Scientist: How does a nanobody grip a site that mixes exposed strand backbone, a tyrosine ring and charges of both signs? The target is a DUF4242 domain-containing protein from Nocardioides.

Target sequence: MSRGLPDSDRPGPPYVPRIDTIREHQVFLVERYQPGATLADVRASVARLDALRSQHGTVRHVSSTLVPREEAVFALFVADSVDAVIRLNRAAGLQVDRVVTGVYLTAGAHVEGVP

Starting nanobody: QVQLQESGGGLVQAGGSLRLSCAASGRTLSDFQAGWFRQAPGKEREFVAAVNWDGRRTYNADSVKGRFTISRDNAKNTVSLQMNSLKPEDTAVYYCAANVVFLDDGQLAEYWGQGTQVTVSS

The two are predicted to dock like this:
């Protein structure tokens, strides 16, 4: 089963950021088993998470990826704990089947300030 | 809120079979990944098996793989555990659980039944 997060695979050749600008984030990847999920379903889930952002200050939704072949949606969070991630998702009425802890790296640059 | 009630526990000889059932009320189990856990005296509660909300994906602990089969019947709002080739080390209180979440090194569940005793004699 694929659990791939993007890795730092697309920096331009002549530009390599210094190592001290790379940020490591403890992230939590949530798997939702959703056969037949559509992009509209994913957009709705994002809207639900966004609506609860101010009530869950120790967790932030980063991205959601629809993977039809896995019959799943994978949602990425930065948080203080796995419990914070689960609480946010349950408050949003969103299924949580598995949570995997990981480290997210960007292509030679830190994520701070990225819109 | 979900209330879970197990049934089907009892005394069985080694090599025998037993089927546990868990009935849910309050909400439909089809909202949840459901599972079974067990706890032997003096030991930590351990994962036994789980099933996705629609019944199509199942998971078993290594210690019961090939011997136990989890299933669900969403129309009856139940989850069941067929236990075959029972061994004395399967002796435990078995708990039904709902809203099960797999973690890196373990599992969580939000709702728990009261448990049913399974005793496997040699």
């Amino acid at each position: 089963m694929s659990r791939g997060l993007p890795d730092s695979d697309r920096p331009g050749p002549p530009y390599v950021p210094r190592i001290d600008t790379i940020r490591e984030h403890q992230v939590f990847l949530v798997e939702r088993y959703q056969p037949g999920a559509t992009l509209a379903d994913v957009r709705a889930s994002v809207a639900r998470l966004d609506a609860l952002r101010s009530q869950h200050g120790t967790v932030r939704h980063v991205s959601s990826t629809l993977v039809p072949r896995e019959e799943a949606v994978f949602a990425l969070f930065v948080a203080d704990s796995v419990d914070a991630v689960i609480r946010l998702n349950r408050a949003a009425g969103l299924q949580v089947d598995r949570v995997v802890t990981g480290v997210y790296l960007t292509a030679g640059a830190h994520v701070e300030g990225v819109p | 809120q979900v209330q879970l009630q197990e049934s089907g526990g009892g005394l069985v000889q080694a090599g025998g079979s037993l089927r546990l059932s868990c009935a849910a009320s309050g909400r439909t189990l089809s909202d949840f990944q459901a599972g079974w856990f067990r706890q032997a005296p003096g030991k930590e509660r351990e994962f036994v098996a789980a099933v996705n909300w629609d019944g199509r994906r199942t998971y078993n602990a290594d210690s019961v793989k090939g011997r136990f089969t989890i299933s669900r019947d969403n129309a009856k709002n139940t989850v069941s555990l067929q236990m075959n080739s029972l061994k004395p080390e399967d002796t435990a209180v078995y708990y039904c659980a709902a809203n099960v979440v797999f973690l890196d090194d373990g599992q969580l569940a939000e709702y728990w039944g009261q448990g049913t005793q399974v005793t496997v004699s040699s």

Colleague: Every structure and binding effect here is predicted by computation, not measured. Numbering is sequential along each chain, without an antibody scheme. At the start, the binder's CDR2 gathers around target Y33, while CDR3 runs along target residues 96 to 101 and reaches R90 on a helix.

Scientist: Each edit is to the binder, made on the baseline, meaning the best design so far. If F to Y at position 102 were built, would it beat the start?

Colleague: Probably not; it is predicted to fall far short. Either CDR3 ring rests against target R98, with backbone hydrogen bonds to target D97 and V99. The contacts don't explain the cost of the added hydroxyl.

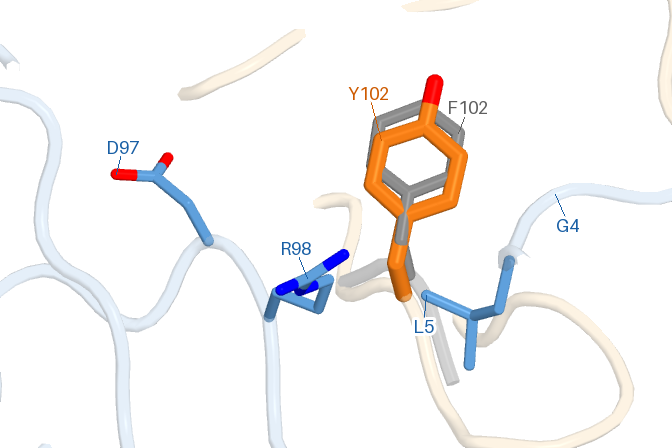
F to Y at position 102 near target D97 and R98, with the old binder overlaid on the new pose, the old side chain gray, the new one orange and target residues blue. In every panel, a dashed line is a polar contact in that particular model; a bond that most other predictions lack is treated as absent in the text.

Scientist: Judge V to I at position 100: does binding drop?

Colleague: No, predicted binding holds steady. Both side chains only graze target V96 and D97, so the extra carbon in CDR3 seems to find nothing to grip. Valine stays.

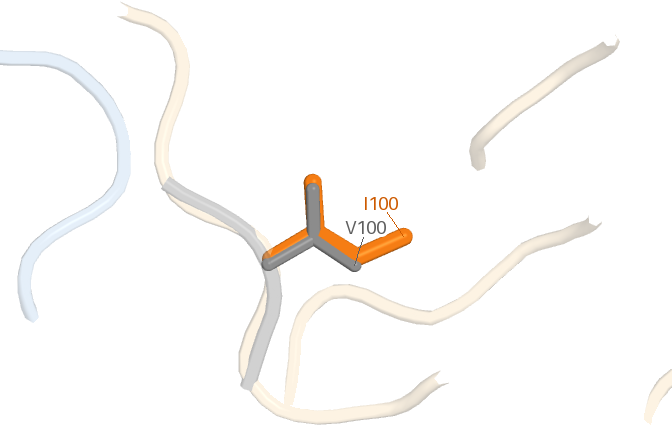
V to I at position 100, with no target residue close enough to draw.

Scientist: Can N to D at position 99, together with Q to P at position 107, be regarded as beneficial?

Colleague: Yes, the pair improves modelled binding and becomes the baseline. In CDR3, D99 keeps the backbone hydrogen bond to target R90 and adds a salt bridge, while position 107 has no lasting contact either way. Binder D31 and W53 also gain contacts with target Q95, and binder L103 with target V82. Charge pairing plausibly helps, but proline may stiffen the loop, so neither edit gets sole credit.

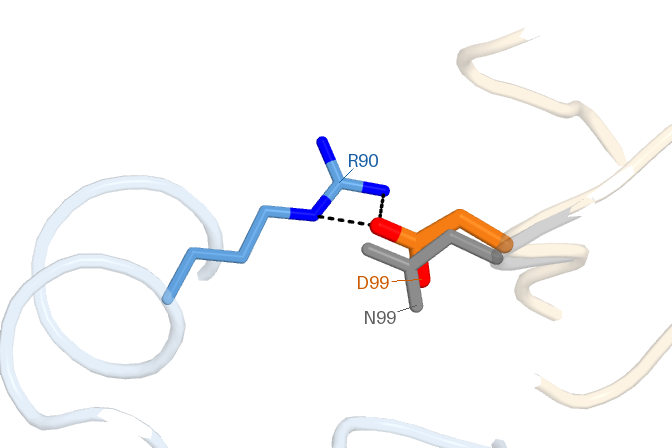
N to D at position 99, beside target R90.

Scientist: Up, down or flat: binding after W to R at position 53 plus R to G at position 56?

Colleague: Down, in the prediction. In CDR2, R53 keeps the hydrogen bond to target Y33's backbone but loses tryptophan's packing against Y33 and P35. G56 gives up a hydrogen bond to target Y33 and a salt bridge to target E71, and binder D54 and R57 lose similar links. That thinner network probably explains it, though the blame can't be divided.

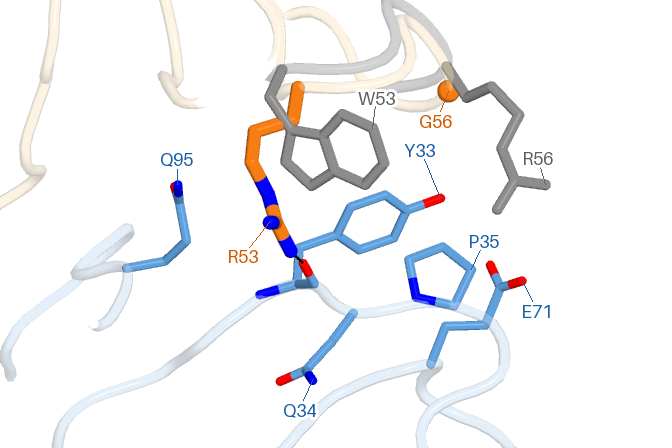
W to R at position 53 and R to G at position 56, with target Y33, P35, E71 and Q95.

Scientist: Would V to I at position 100 win on the baseline that now carries D99 and P107?

Colleague: Probably not; computed binding is far worse. The residue still only brushes target V96 and D97, but binder R57 loses its salt bridge to target E71. Local contacts offer no explanation; an edit's effect can apparently depend on its background.

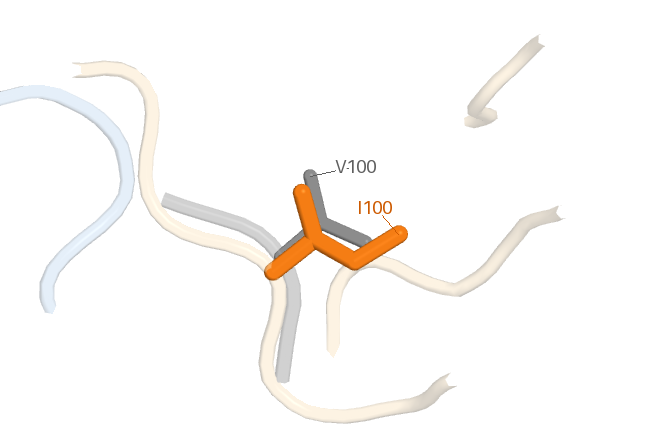
V to I at position 100, with no target residue within drawing range.

Scientist: Take D to G at position 104: does binding drop?

Colleague: Yes, it is predicted to drop steeply. This CDR3 aspartate hydrogen-bonds to both the backbone and side chain of target T101. Glycine has no side chain to do that, but the design can't be placed reliably, so its contacts are unknown.

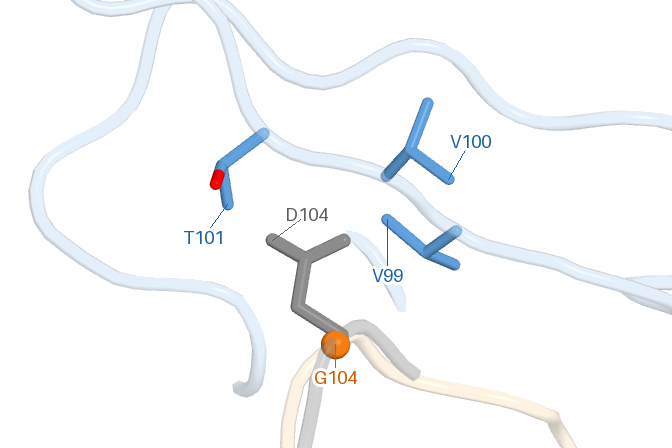
D to G at position 104, with target V99, V100 and T101.

Scientist: Does L to E at position 108 count as helpful?

Colleague: Yes, it is expected to help binding, and it joins the baseline. The contacts don't show why. Leucine at this CDR3 position has no consistent partner, glutamate sits near the like charge of target D83, and binder L103 loses its contact with target V82.

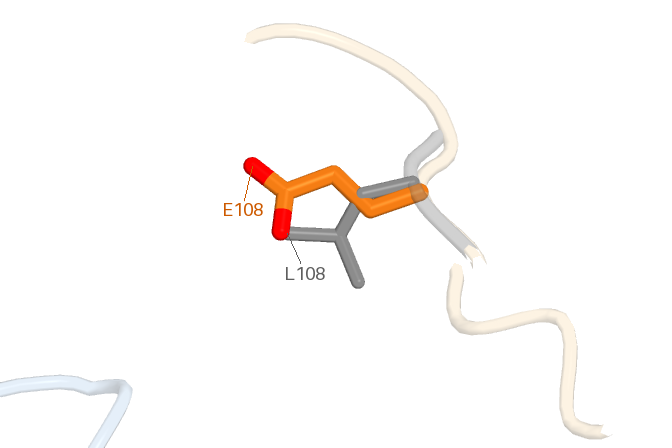
L to E at position 108, with no target residue near enough to show.

Scientist: Which way does binding go after N to S at position 52?

Colleague: Up, as modelled, so serine is carried forward. Both residues lie against target Y33. A shorter side chain may fit more comfortably between CDR2 and that ring.

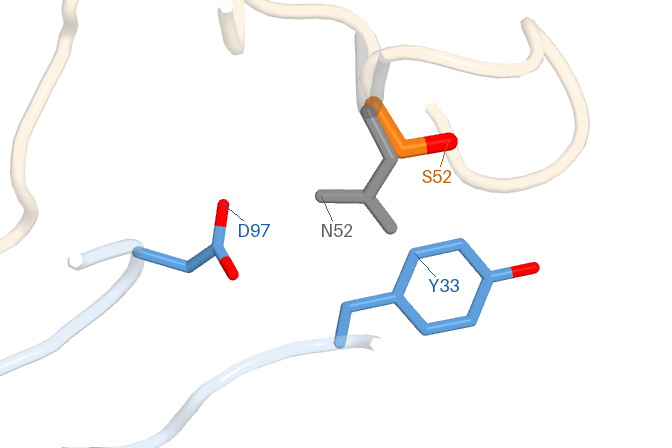
N to S at position 52, with target Y33 and D97.

Scientist: Suppose S to T at position 52 were built. Would it outdo the baseline?

Colleague: Probably not; they are predicted to be even, and serine stays. Threonine also sits against target Y33, suggesting that either small hydroxyl-bearing residue suits the spot.

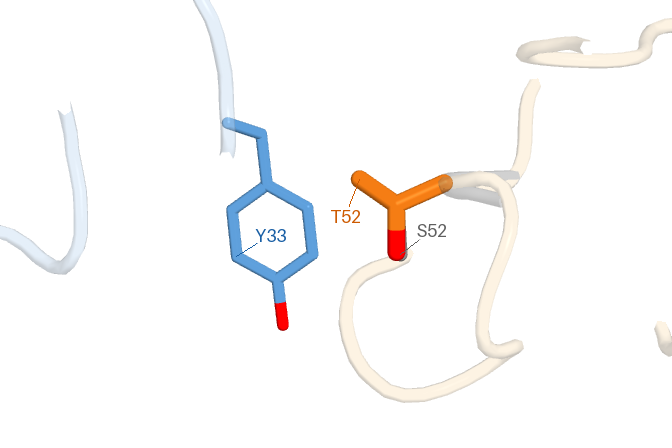
S to T at position 52, beside target Y33.

Scientist: Does binding fall with D to Y at position 104?

Colleague: Yes, computed binding falls. The hydrogen bonds to target T101 vanish, and tyrosine only skims target R3 and V99. Taken with glycine, this suggests that the position needs a compact hydrogen-bond acceptor.

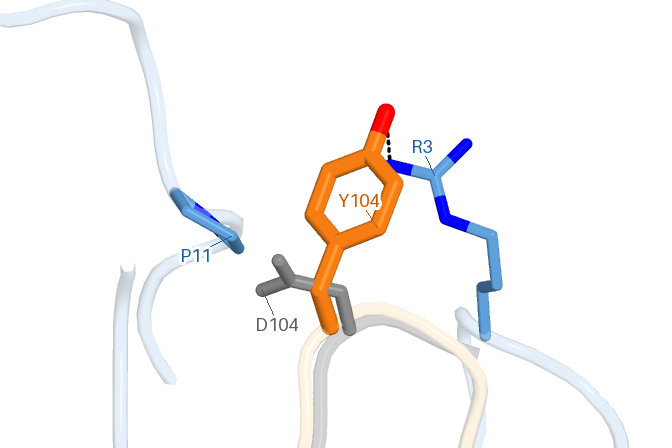
D to Y at position 104 near target R3 and P11, with the old binder overlaid on the new pose.

Scientist: Is L to P at position 103 beneficial?

Colleague: No, it is predicted to be very detrimental. Leucine rests on target V99, whereas proline hardly reaches it. Binder D104 gains contacts, but binder Q33 loses its hydrogen bond to target D97, and binder V101 its packing against target R98. Proline's constrained backbone may distort CDR3 along the strand.

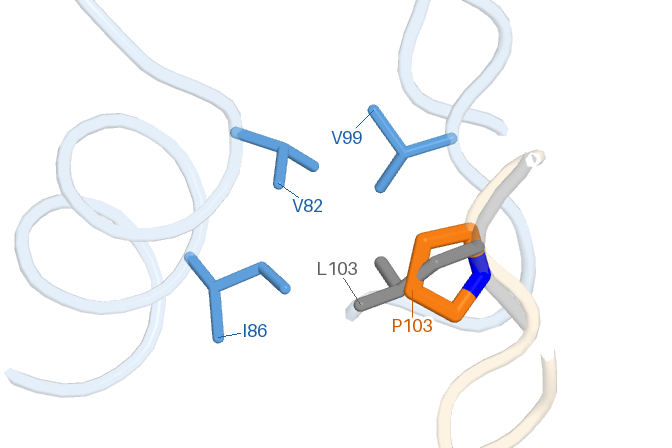
L to P at position 103 near target V82, I86 and V99, with the old binder overlaid on the new pose.

Scientist: Up, down or flat after Q to Y at the binder's position 33?

Colleague: Far down, by the prediction. This CDR1 glutamine hydrogen-bonds to the backbone of target D97, while tyrosine merely leans on that residue. Binder V101 also leaves target R98, and a new hydrogen bond from binder W53 to target Q95 apparently can't compensate.

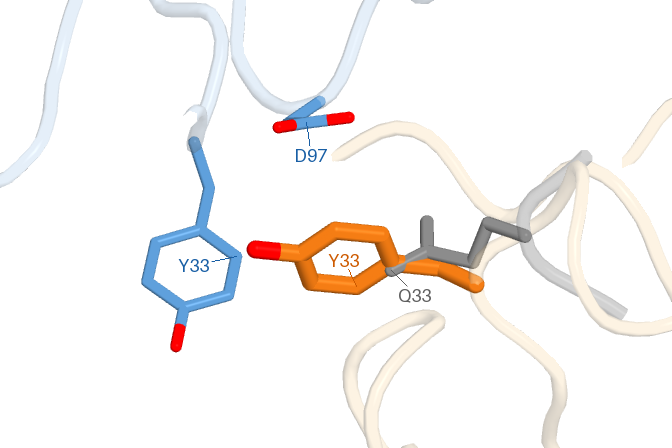
Q to Y at binder position 33, with the target's own Y33 and D97.

Scientist: Would a design with Q to E at position 33 beat the baseline?

Colleague: Probably not; expected binding is much weaker. The hydrogen bond goes, a negative charge lands near target D97, and binder V101 again loses target R98. Both replacements lack glutamine's amide donor, which is probably what that backbone needs.

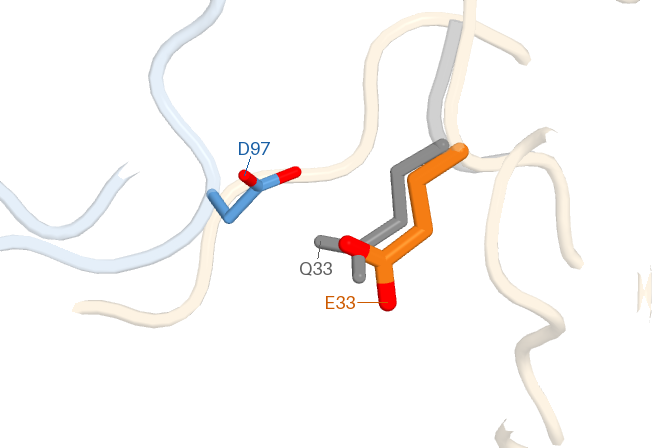
Q to E at position 33, beside target D97.

Scientist: Judge E to Q at position 110: does binding suffer?

Colleague: No, it holds steady in the prediction, and glutamate stays. This CDR3 residue trades its salt bridge with target R90 for a hydrogen bond and keeps its packing, so a neutral polar partner seems sufficient.

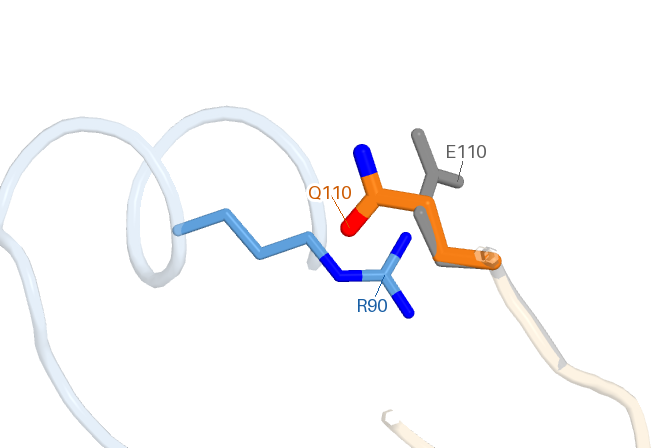
E to Q at position 110, beside target R90.

Scientist: Can D to T at position 99 be considered a benefit?

Colleague: No, modelled binding suffers badly. Aspartate pairs with target R90, whereas the threonine design has no dependable placement. Losing the charge or adding a branch near the backbone could be responsible.

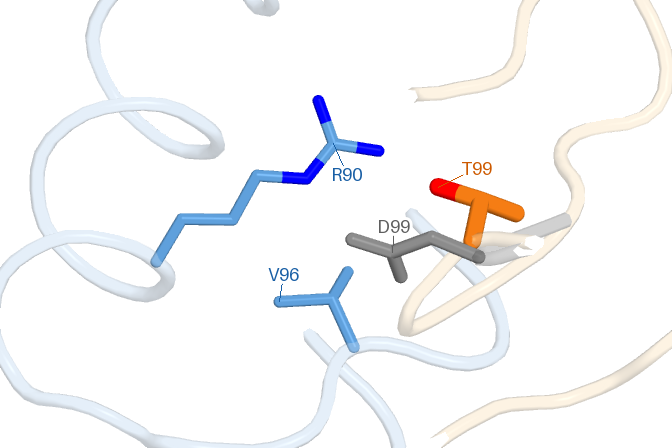
D to T at position 99 near target R90 and V96, with the variant overlaid on the earlier design's pose.

Scientist: And binding after F to E at position 102: up, down or flat?

Colleague: Down, as computed. The backbone bonds to target D97 and V99 persist, as does packing against target R98, with no salt bridge gained. Since tyrosine also loses, a nonpolar side chain may be preferred, though the contacts don't establish that.

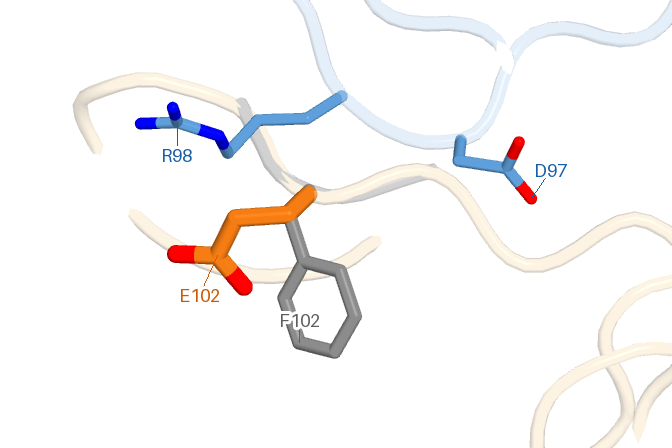
F to E at position 102, with target D97 and R98.

Scientist: Which design is best overall?

Colleague: The one carrying S52, D99, P107 and E108. It is predicted to bind far better than the start, with a confidently modelled interface.

Final sequence: QVQLQESGGGLVQAGGSLRLSCAASGRTLSDFQAGWFRQAPGKEREFVAAVSWDGRRTYNADSVKGRFTISRDNAKNTVSLQMNSLKPEDTAVYYCAADVVFLDDGPEAEYWGQGTQVTVSS

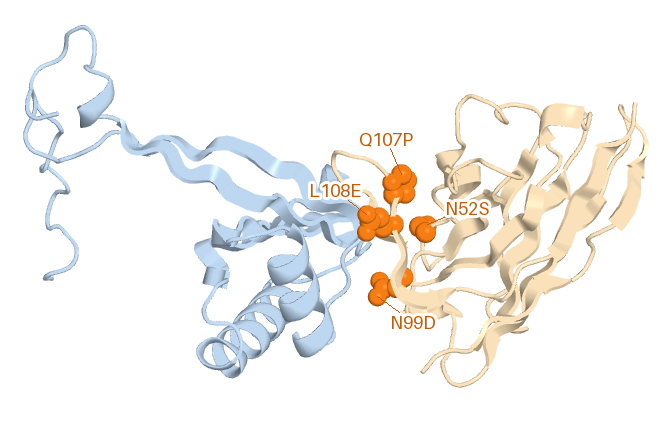
The whole final complex, with the target pale blue, the binder pale orange and side chains that differ from the start as orange spheres.

Scientist: So what does this target want from a binder?

Colleague: The predictions favor a CDR3 that pairs with the target's strand backbone, with phenylalanine at 102, nonpolar V101 and L103 beside it, and aspartate at 104 for target T101. Binder position 33 does best with glutamine's amide. Target R90 favors aspartate at binder position 99, while 110 can be glutamate or glutamine. Around target Y33, the predictions favor serine or threonine at 52, with binder W53, D54, R56 and R57 retained. Binder P107 and E108 belong to the favored design without a clear contact role.

They argue against proline at 103, tyrosine or glutamate at 33 or 102, glycine or tyrosine at 104, threonine at 99, isoleucine at 100 alongside D99 and P107, and combining arginine at 53 with glycine at 56.